A binder for this site on an alphaproteobacterial thioesterase faced two kinds of chemistry at once. The edge of a β-strand offered backbone groups that needed hydrogen-bonding partners in the proper register, while the helical surface beside it presented nonpolar side chains that needed a complementary shape. A 67-residue minibinder was varied against this site, each variant being made from and compared with the best design so far, here called the working design. All structures and outcomes described here came from computation, and none was checked by experiment.

Target sequence: MTDLPAPHISSPIAIDPGWVDYNGHVNMAFYAVIMDRGGDEMYALVGLGEDYARRARHTTYTAEVHICYRRELKLGDSVRVHTRLLDADAKRMVLFHEIHHAEGWIAATAEELLLHIDMGGPRVVPFPPEIAARLSALKQAHADLPRPAQAGRSISLSNTAA

Starting binder sequence: GKIEVFMKVLPTDDPYYLILQVEFVVDGKIFRKDYLVKADDPNLGKLMFIAYEESMKDAEFRAFFDN

In silico complex, binder last:
């Protein structure tokens, strides 16, 4: 029986010089790139990722995201991404990522709502049964992890009616 | 202080365009703006890049962060 990691912890990711701005610190946009690299390793465990996308012409699109930036990363830093599945249904999943610095602090977090997409449409479609089963197992494996304080906030992008 | 970013992608009446809604929260101050983006934009998998590029062109955005 294969144990699923809870949370998933990526291999080490070294800060790329191309991610750094004029102050020597990682540009805000590249924190999402770092989290995606770590999350891609978890995708492989459930049968998602580049090979699946190429074969099936299916991918995932981020429909909503909430990013919290807590501490600056700079050239020379090494990080690992912790990823967990907060929820999934037939067509969607919610991931939570944390960037953990090698010295033990969290640089940033993100909660993402992802849609499973048939690229031929494009349109939102159900996960294939084998992937849905692996997502269900992963959700169960992650169910007992402590709830992140940053998770569960709905995006409130505009209140033009108020 | 802490910085938070919320982003959401919404459809439009035109299937070739999407709306990217962006909200920055910096020390309790809020900047919200919507951007029209093409549905085939190669950066849709990298929403923060679109938000960053559009925000850097926006004088209201730059003024928000310069204080």
């Amino acid at each position: 029986m294969t144990d699923l990691p809870a949370p998933h912890i990526s291999s080490p990711i070294a800060i790329d010089p191309g991610w750094v701005d004029y102050n020597g610190h990682v540009n805000m946009a590249f924190y999402a790139v770092i989290m995606d690299r770590g999350g891609d390793e978890m995708y492989a465990l459930v049968g998602l990722g580049e090979d699946y996308a190429r074969r099936a012409r299916h991918t995932t699109y981020t429909a909503e995201v909430h990013i919290c930036y807590r501490r600056e990363l700079k050239l020379g830093d090494s990080v690992r991404v912790h990823t967990r599945l907060l929820d999934a249904d037939a067509k969607r999943m919610v991931l939570f990522h944390e960037i953990h610095h090698a010295e033990g602090w969290i640089a940033a977090t993100a909660e993402e709502l992802l849609l499973h997409i048939d690229m031929g449409g494009p349109r939102v479609v159900p996960f294939p049964p084998e992937i849905a089963a692996r997502l269900s197992a992963l959700k169960q494996a992650h169910a007992d992890l402590p709830r992140p304080a940053q998770a569960g906030r709905s995006i409130s992008l505009s209140n033009t009616a108020a | 202080g802490k910085i938070e970013v919320f982003m959401k992608v919404l459809p439009t009446d035109d299937p070739y365009y999407l709306i990217l809604q962006v909200e920055f929260v910096v020390d309790g101050k809020i900047f919200r703006k919507d951007y029209l983006v093409k549905a085939d934009d190669p950066n849709l998998g990298k929403l923060m890049f679109i938000a960053y590029e559009e925000s850097m062109k926006d004088a209201e955005f730059r003024a928000f962060f310069d204080n």

In the starting model, the binder's first strand lay along the target's strand, with binder Ile3, Val5, Met7 and Val9 forming backbone hydrogen bonds to target Tyr69, Ile67, Val65 and Ala63, respectively. The binder's first helix set Met48, Phe49 and Tyr52 against a patch formed by target Asn27, Ala29, Phe30 and Val33.

Gln21Leu replaced a polar residue in the binder's second strand that had rested against target Leu157. The mutation was predicted to be tolerated, without benefit, and the working design stayed as it was. The leucine found no steady partner, and binder Phe6 lost contact with target Ile155. Neither lost contact appeared to be essential.

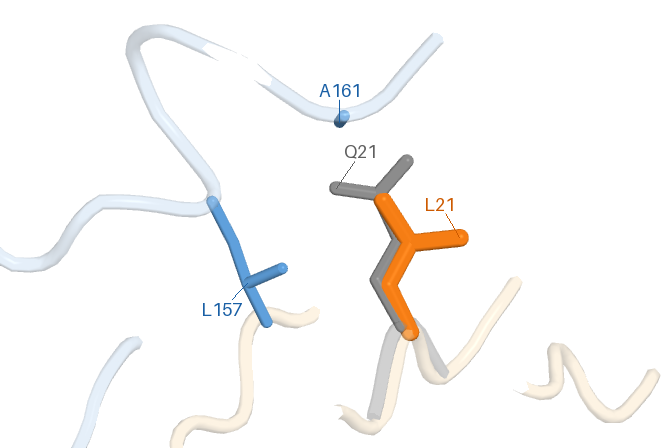
Gln21Leu is shown with target Leu157 and Ala161, with the old side chain in gray, the new one in orange and target residues in blue. Dashes in these pictures mark polar contacts in a single prediction; a bond that most other predictions lack is treated as absent in the text.

Val5Phe enlarged a first-strand residue whose side chain had touched target Tyr69. This variant was expected to enhance affinity and became the working design. The phenylalanine kept the backbone bond to target Ile67 and lay against Val65 and Ile67. Binder Met7, Val9 and Tyr16 also gained contacts with target Thr62, Tyr61 and Pro122, respectively. The ring may have covered the nonpolar face of the target strand more fully in this pose, although the gains elsewhere could have contributed.

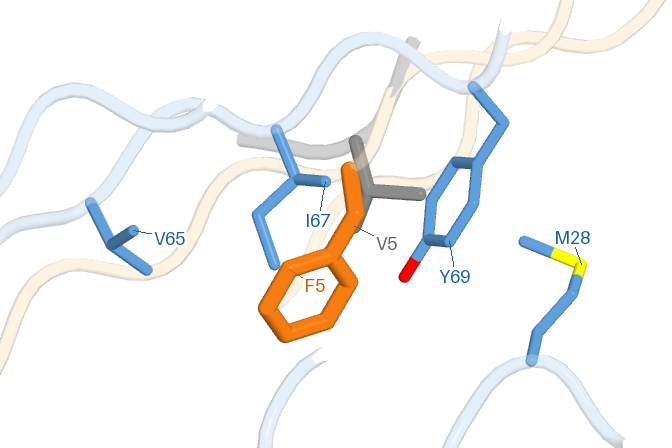
Val5Phe is shown with target Met28, Val65, Ile67 and Tyr69.

Phe5Ile exchanged that ring, seated on target Val65 and Ile67, for a β-branched aliphatic side chain. The prediction was that this would be severely damaging. The backbone bond survived, but the isoleucine met target Met28 and Tyr69 instead, and the binder shifted. Binder Leu47 gained target Thr62, while binder Met7, Tyr16 and Phe24 parted from target Thr62, Pro122 and Met28. Hydrophobicity alone was apparently insufficient to hold the arrangement that the ring had supported.

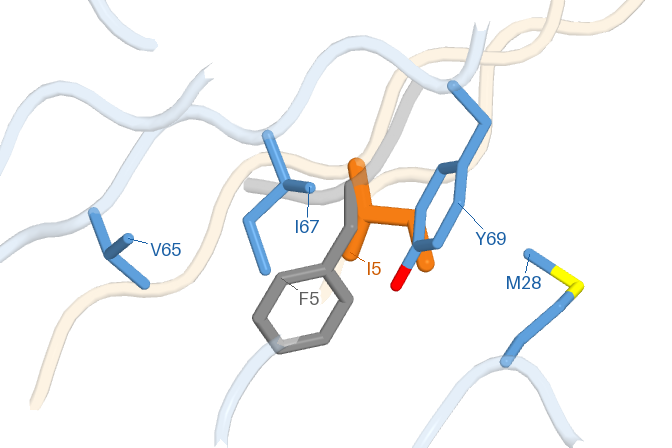
Phe5Ile is shown with target Met28, Val65, Ile67 and Tyr69.

In the binder's first helix, Phe49Ile removed a ring that had covered target Ala29 and Phe30. Expected affinity was essentially unchanged, so the mutation was not carried forward from this variant. The isoleucine touched target Val33 instead, suggesting that one nonpolar contact had been traded for another of similar value.

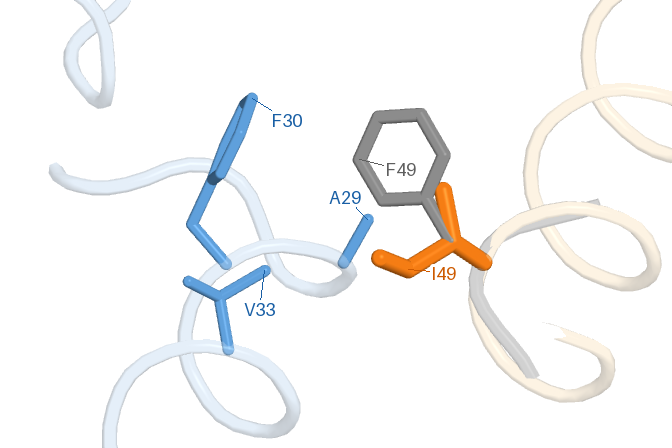
Phe49Ile is shown with target Ala29, Phe30 and Val33.

Phe5Leu placed a γ-branched side chain where the binder's ring had met target Val65 and Ile67. It was expected to reduce affinity sharply. The leucine retained the backbone bond and touched target Ile67 and Tyr69, but not Val65. Binder Lys8 gained a salt bridge to target Glu64, whereas binder Met7 lost target Thr62, and binder Asp41 and Leu44 lost target Met119. Valine, isoleucine and leucine had all missed target Val65, so reaching it plausibly accounted for part of phenylalanine's advantage in this setting.

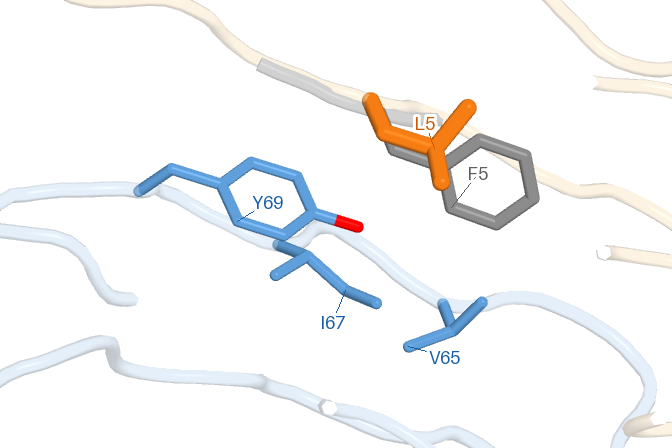
Phe5Leu is shown with target Val65, Ile67 and Tyr69.

Met7Lys introduced a positive charge into the binder's paired strand, where methionine had contacted target Thr62 and Val65. This variant was predicted to be strongly damaging. The lysine kept both the backbone bond and the side-chain contact with target Val65 but lost Thr62. Binder Asp41 and Leu44 separated from target Met119, and binder Leu47 from target Tyr61, although binder Leu18 and Met48 gained target Tyr61 and Ala29. A likely cost was the partial removal of water from a charged amine beside a nonpolar surface.

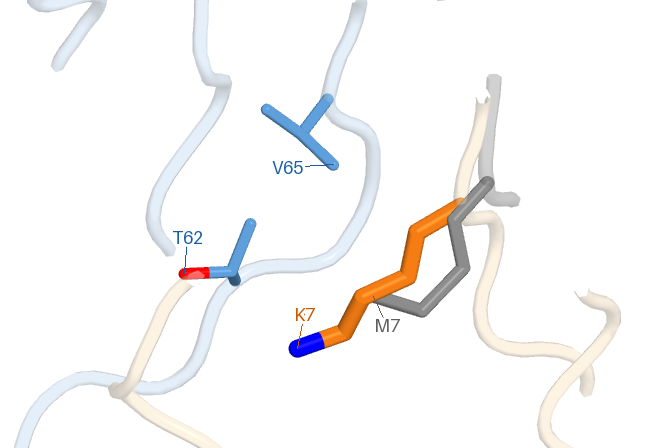
Met7Lys is shown with target Thr62 and Val65.

Tyr16Phe deleted the hydroxyl of a binder loop residue that had hydrogen-bonded to the backbone of target Gly121 and leaned on Pro122. The change was predicted to be neutral and was not adopted. The ring stayed against the proline without the hydrogen bond, which had perhaps offered little over a bond to water.

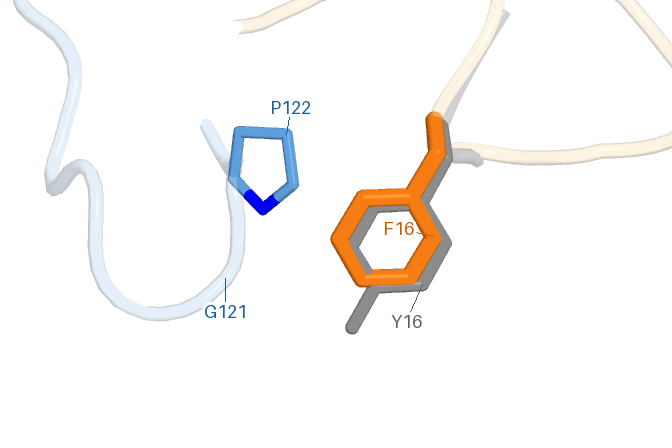
Tyr16Phe is shown with target Gly121 and Pro122.

Met7Phe substituted a rigid ring for the flexible binder side chain lying on target Thr62 and Val65. A reduction in affinity was expected. The phenylalanine preserved the interactions with target Val65 but not Thr62. Binder Met48 also lost target Thr62, binder Asp41 lost target Met119, and binder Lys2 came near the like charge of target Arg153. The penalty was milder than with lysine, consistent with a position that favored nonpolar character but was also sensitive to shape.

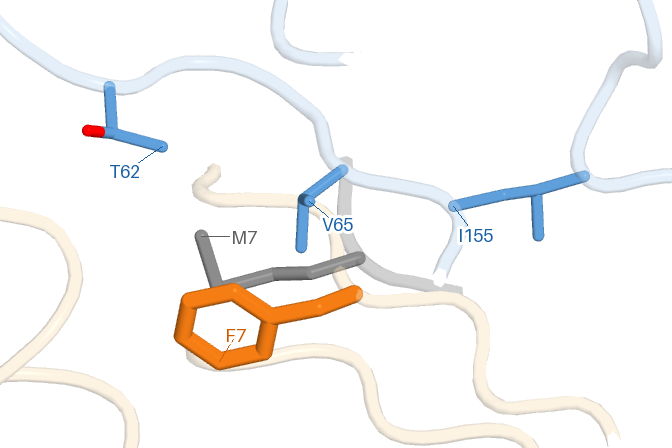
Met7Phe is shown with target Thr62, Val65 and Ile155.

Met7Val + Phe49Trp shortened the binder residue touching target Thr62 and Val65 and enlarged the one touching target Ala29 and Phe30. Together, the mutations were predicted to be highly damaging. The valine held only target Val65, and the tryptophan lay on target Phe30 and Val33. Binder Met48 gained target Ile67, but binder Phe5, Tyr16 and Asp41 lost target Val65, Pro122 and Met119. Too little reach at one position or too much bulk at the other could have been responsible, and the two effects could not be separated.

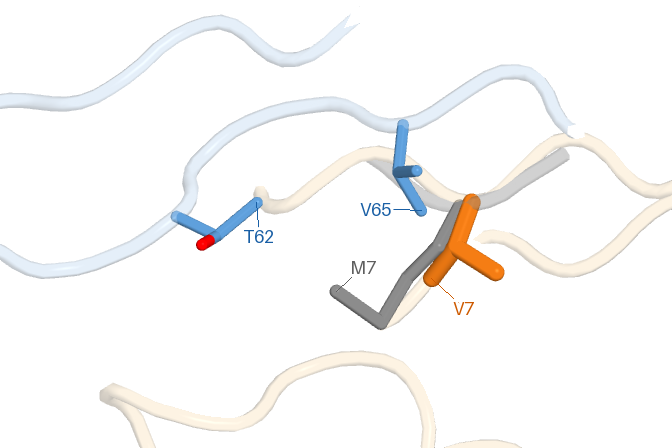
Met7Val is shown with target Thr62 and Val65.

Val9Leu lengthened a first-strand residue of the binder that had nestled against target Tyr61 and Ala63. It was expected to reduce affinity. Only the backbone bond to target Ala63 remained at this position, while binder Leu47 lost target Tyr61 and binder Asp41 and Leu44 lost target Met119. The compact, β-branched valine probably suited both the strand conformation and the available space better.

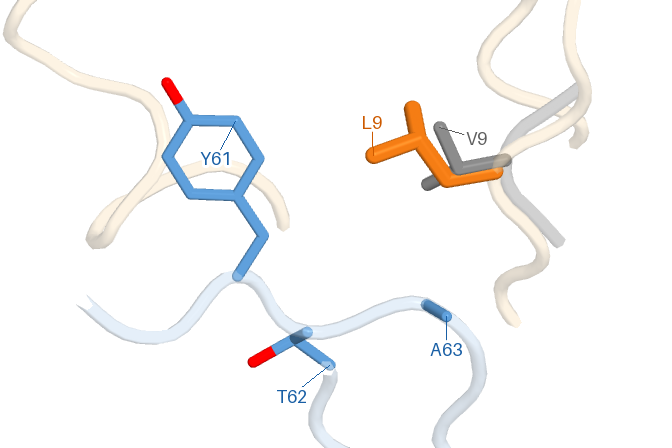
Val9Leu is shown with target Tyr61, Thr62 and Ala63.

Met7Asp put a short, negatively charged side chain in place of the methionine that spanned target Thr62 and Val65. The predicted damage was severe. The binder could not be placed reliably on the target, so there were no new contacts to interpret. Aspartate's low strand propensity and the cost of burying a carboxylate were plausible causes, and charges of both signs had now fared poorly here.

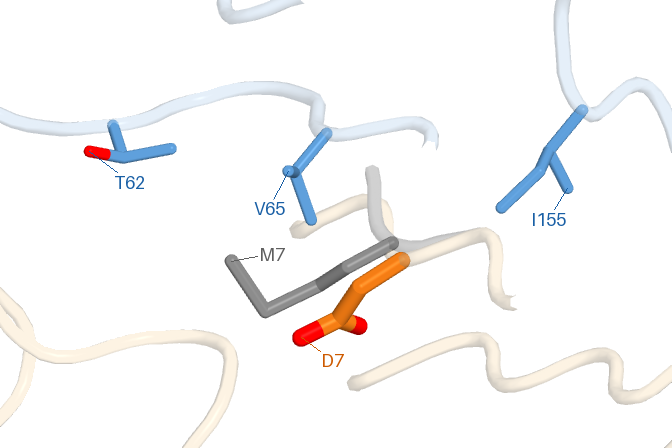
Met7Asp is shown with target Thr62, Val65 and Ile155.

Pro42Ala altered the loop preceding the binder's first helix, at a residue with no persistent target contact. This mutation was predicted to be advantageous and joined Val5Phe in the working design. The binder shifted, and the alanine touched target Tyr61 and formed a backbone hydrogen bond with Thr62. Binder Leu44 gained its own backbone bond to target Thr62 and a contact with Ala32. Binder Val9 exchanged target Tyr61 for Thr62, while binder Ile3 and Met7 lost target Met28 and Thr62. Because proline lacks an amide hydrogen and restricts the backbone, its removal may have let the loop settle into hydrogen bonding with the target strand.

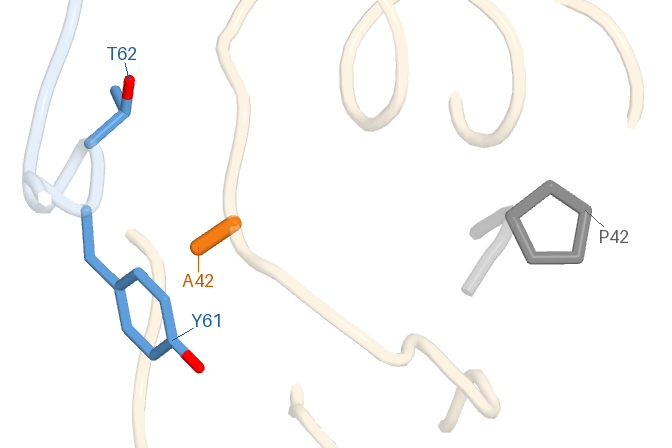
Pro42Ala is shown with target Tyr61 and Thr62, with the earlier binder superimposed on the new pose.

Asp40Lys reversed a charge in the same binder loop, where the aspartate had only grazed target Tyr61. No appreciable change in affinity was expected, and the aspartate was retained. The lysine was equally peripheral, which probably explained the indifference to charge.

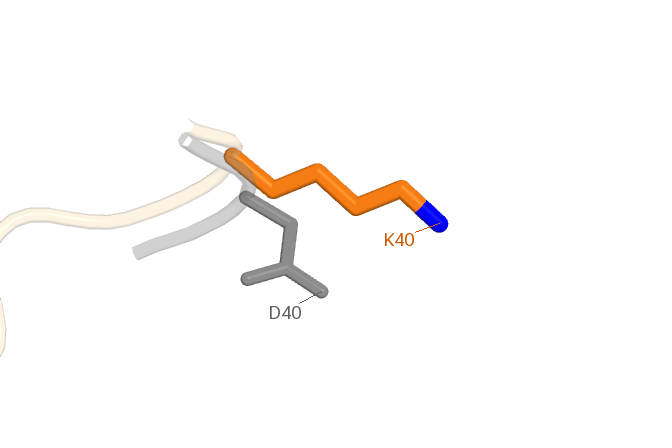
Asp40Lys is shown with no target residue near enough to be drawn.

Phe5Val + Phe49Ile removed two binder rings, the first from target Val65 and Ile67 and the second from target Ala29 and Phe30. The pair was expected to enhance affinity and was carried forward together with Pro42Ala. The valine kept only the backbone bond to target Ile67, and the isoleucine contacted target Phe30 and Val33. Binder Tyr16, Ala39 and Leu44 gained target Pro122, Tyr61 and Met35, while binder Val9 lost target Thr62. Neither mutation could be credited alone. Earlier, valine had ranked below phenylalanine at position 5 and Phe49Ile had been neutral, so the smaller side chains may have suited the shifted pose or worked only in combination.

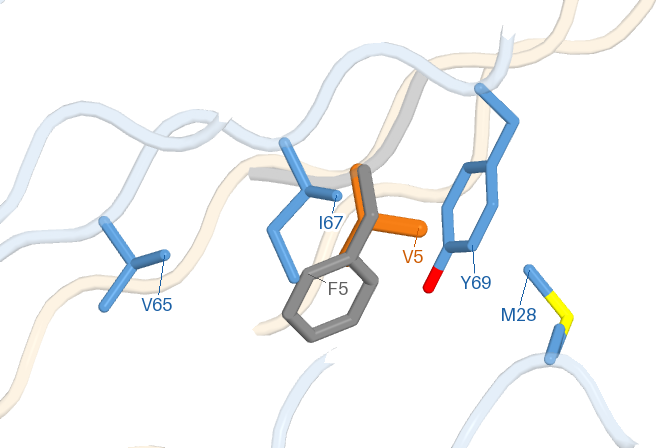
Phe5Val is shown with target Met28, Val65, Ile67 and Tyr69.

Asn43Thr changed a binder loop residue in marginal contact with target Asp36 and Thr62. It was predicted to be tolerated but left the working design unchanged. The threonine brushed the same residues just as lightly, suggesting that neither small polar side chain contributed much.

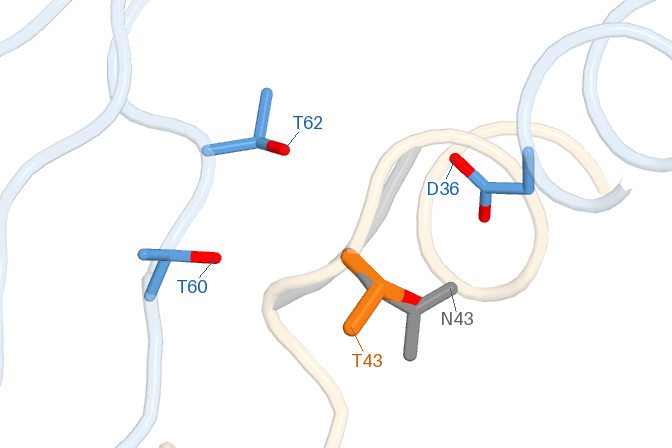
Asn43Thr is shown with target Asp36, Thr60 and Thr62.

Tyr16Asp replaced the binder ring resting on target Pro122 with a small carboxylate. Affinity was expected to remain about the same, and the tyrosine was kept. The aspartate made no lasting target contact. Taken with Tyr16Phe, this implied that the interface depended little on either the hydroxyl or the ring.

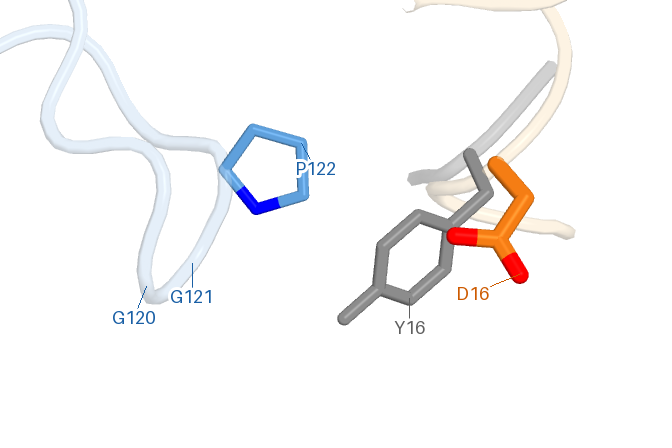
Tyr16Asp is shown with target Gly120, Gly121 and Pro122.

Met48Val shortened a binder helix residue lodged among target Met28, Ala29, Ala32 and Ile67. The variant was predicted to be tolerated, with no gain, and was set aside. The valine retained these partners except Met28, and binder Val5 picked up target Tyr69. A smaller nonpolar side chain seemed sufficient to bridge the target's helix and strand.

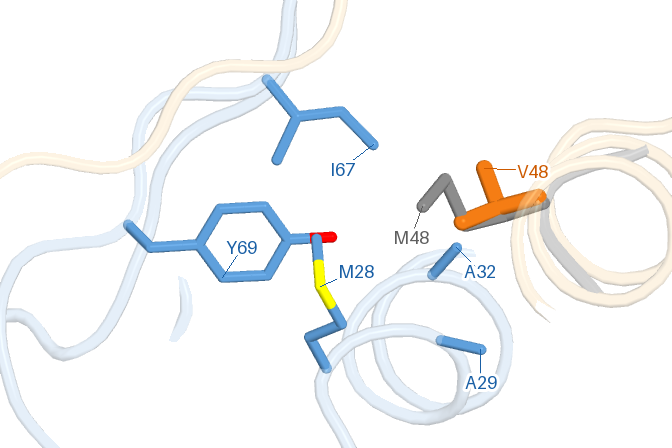
Met48Val is shown with target Met28, Ala29, Ala32, Ile67 and Tyr69.

Ala39Leu extended a binder loop residue that had touched target Tyr61. Its predicted effect was negligible, and the alanine remained. The leucine reached target Met119 and Pro122 as well as Tyr61, so the contacts did not explain the absence of a gain.

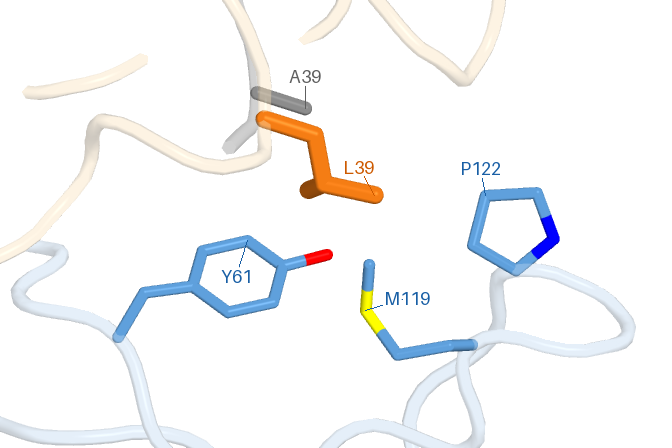
Ala39Leu is shown with target Tyr61, Met119 and Pro122.

The best design overall was the working design produced by Phe5Val + Phe49Ile. Because position 5 had returned to valine, it differed from the start only by Pro42Ala + Phe49Ile. It was expected to have greatly enhanced affinity relative to the start, and its interface was modelled with confidence.

Final binder sequence: GKIEVFMKVLPTDDPYYLILQVEFVVDGKIFRKDYLVKADDANLGKLMIIAYEESMKDAEFRAFFDN

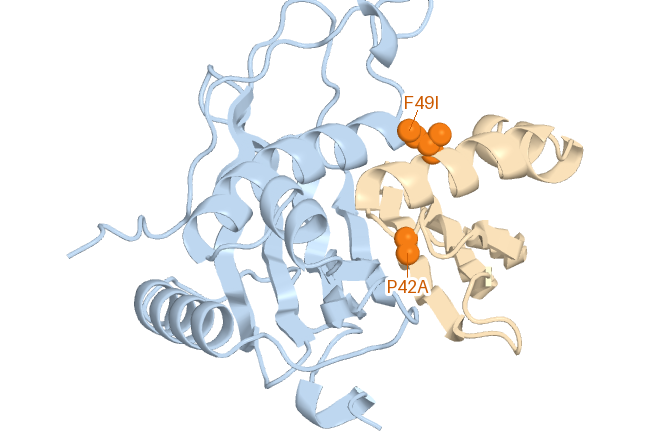
The final complex is shown with the target in pale blue, the binder in pale orange and the side chains changed by Pro42Ala + Phe49Ile as orange spheres.

Overall, the predictions favored a binder whose positions 3, 5, 7 and 9 paired through the backbone with the target strand from Ala63 to Tyr69, with flexible, nonpolar methionine at 7 and compact valine at 9. The choice at binder position 5 depended on context, with phenylalanine preferred before the loop change and valine serving alongside Ala42 and Ile49. Alanine at binder position 42 was favored, accompanied by backbone bonds from it and Leu44 to target Thr62. Nonpolar side chains at binder positions 44, 48 and 49 covered the target helix, and modest aliphatic ones sufficed at the latter two, whereas the substitutions tried at 16, 21, 39, 40 and 43 mattered little. The predictions argued against charge or a phenyl ring at binder position 7, leucine at 9, proline at 42 and, at least before the loop change, isoleucine or leucine at 5.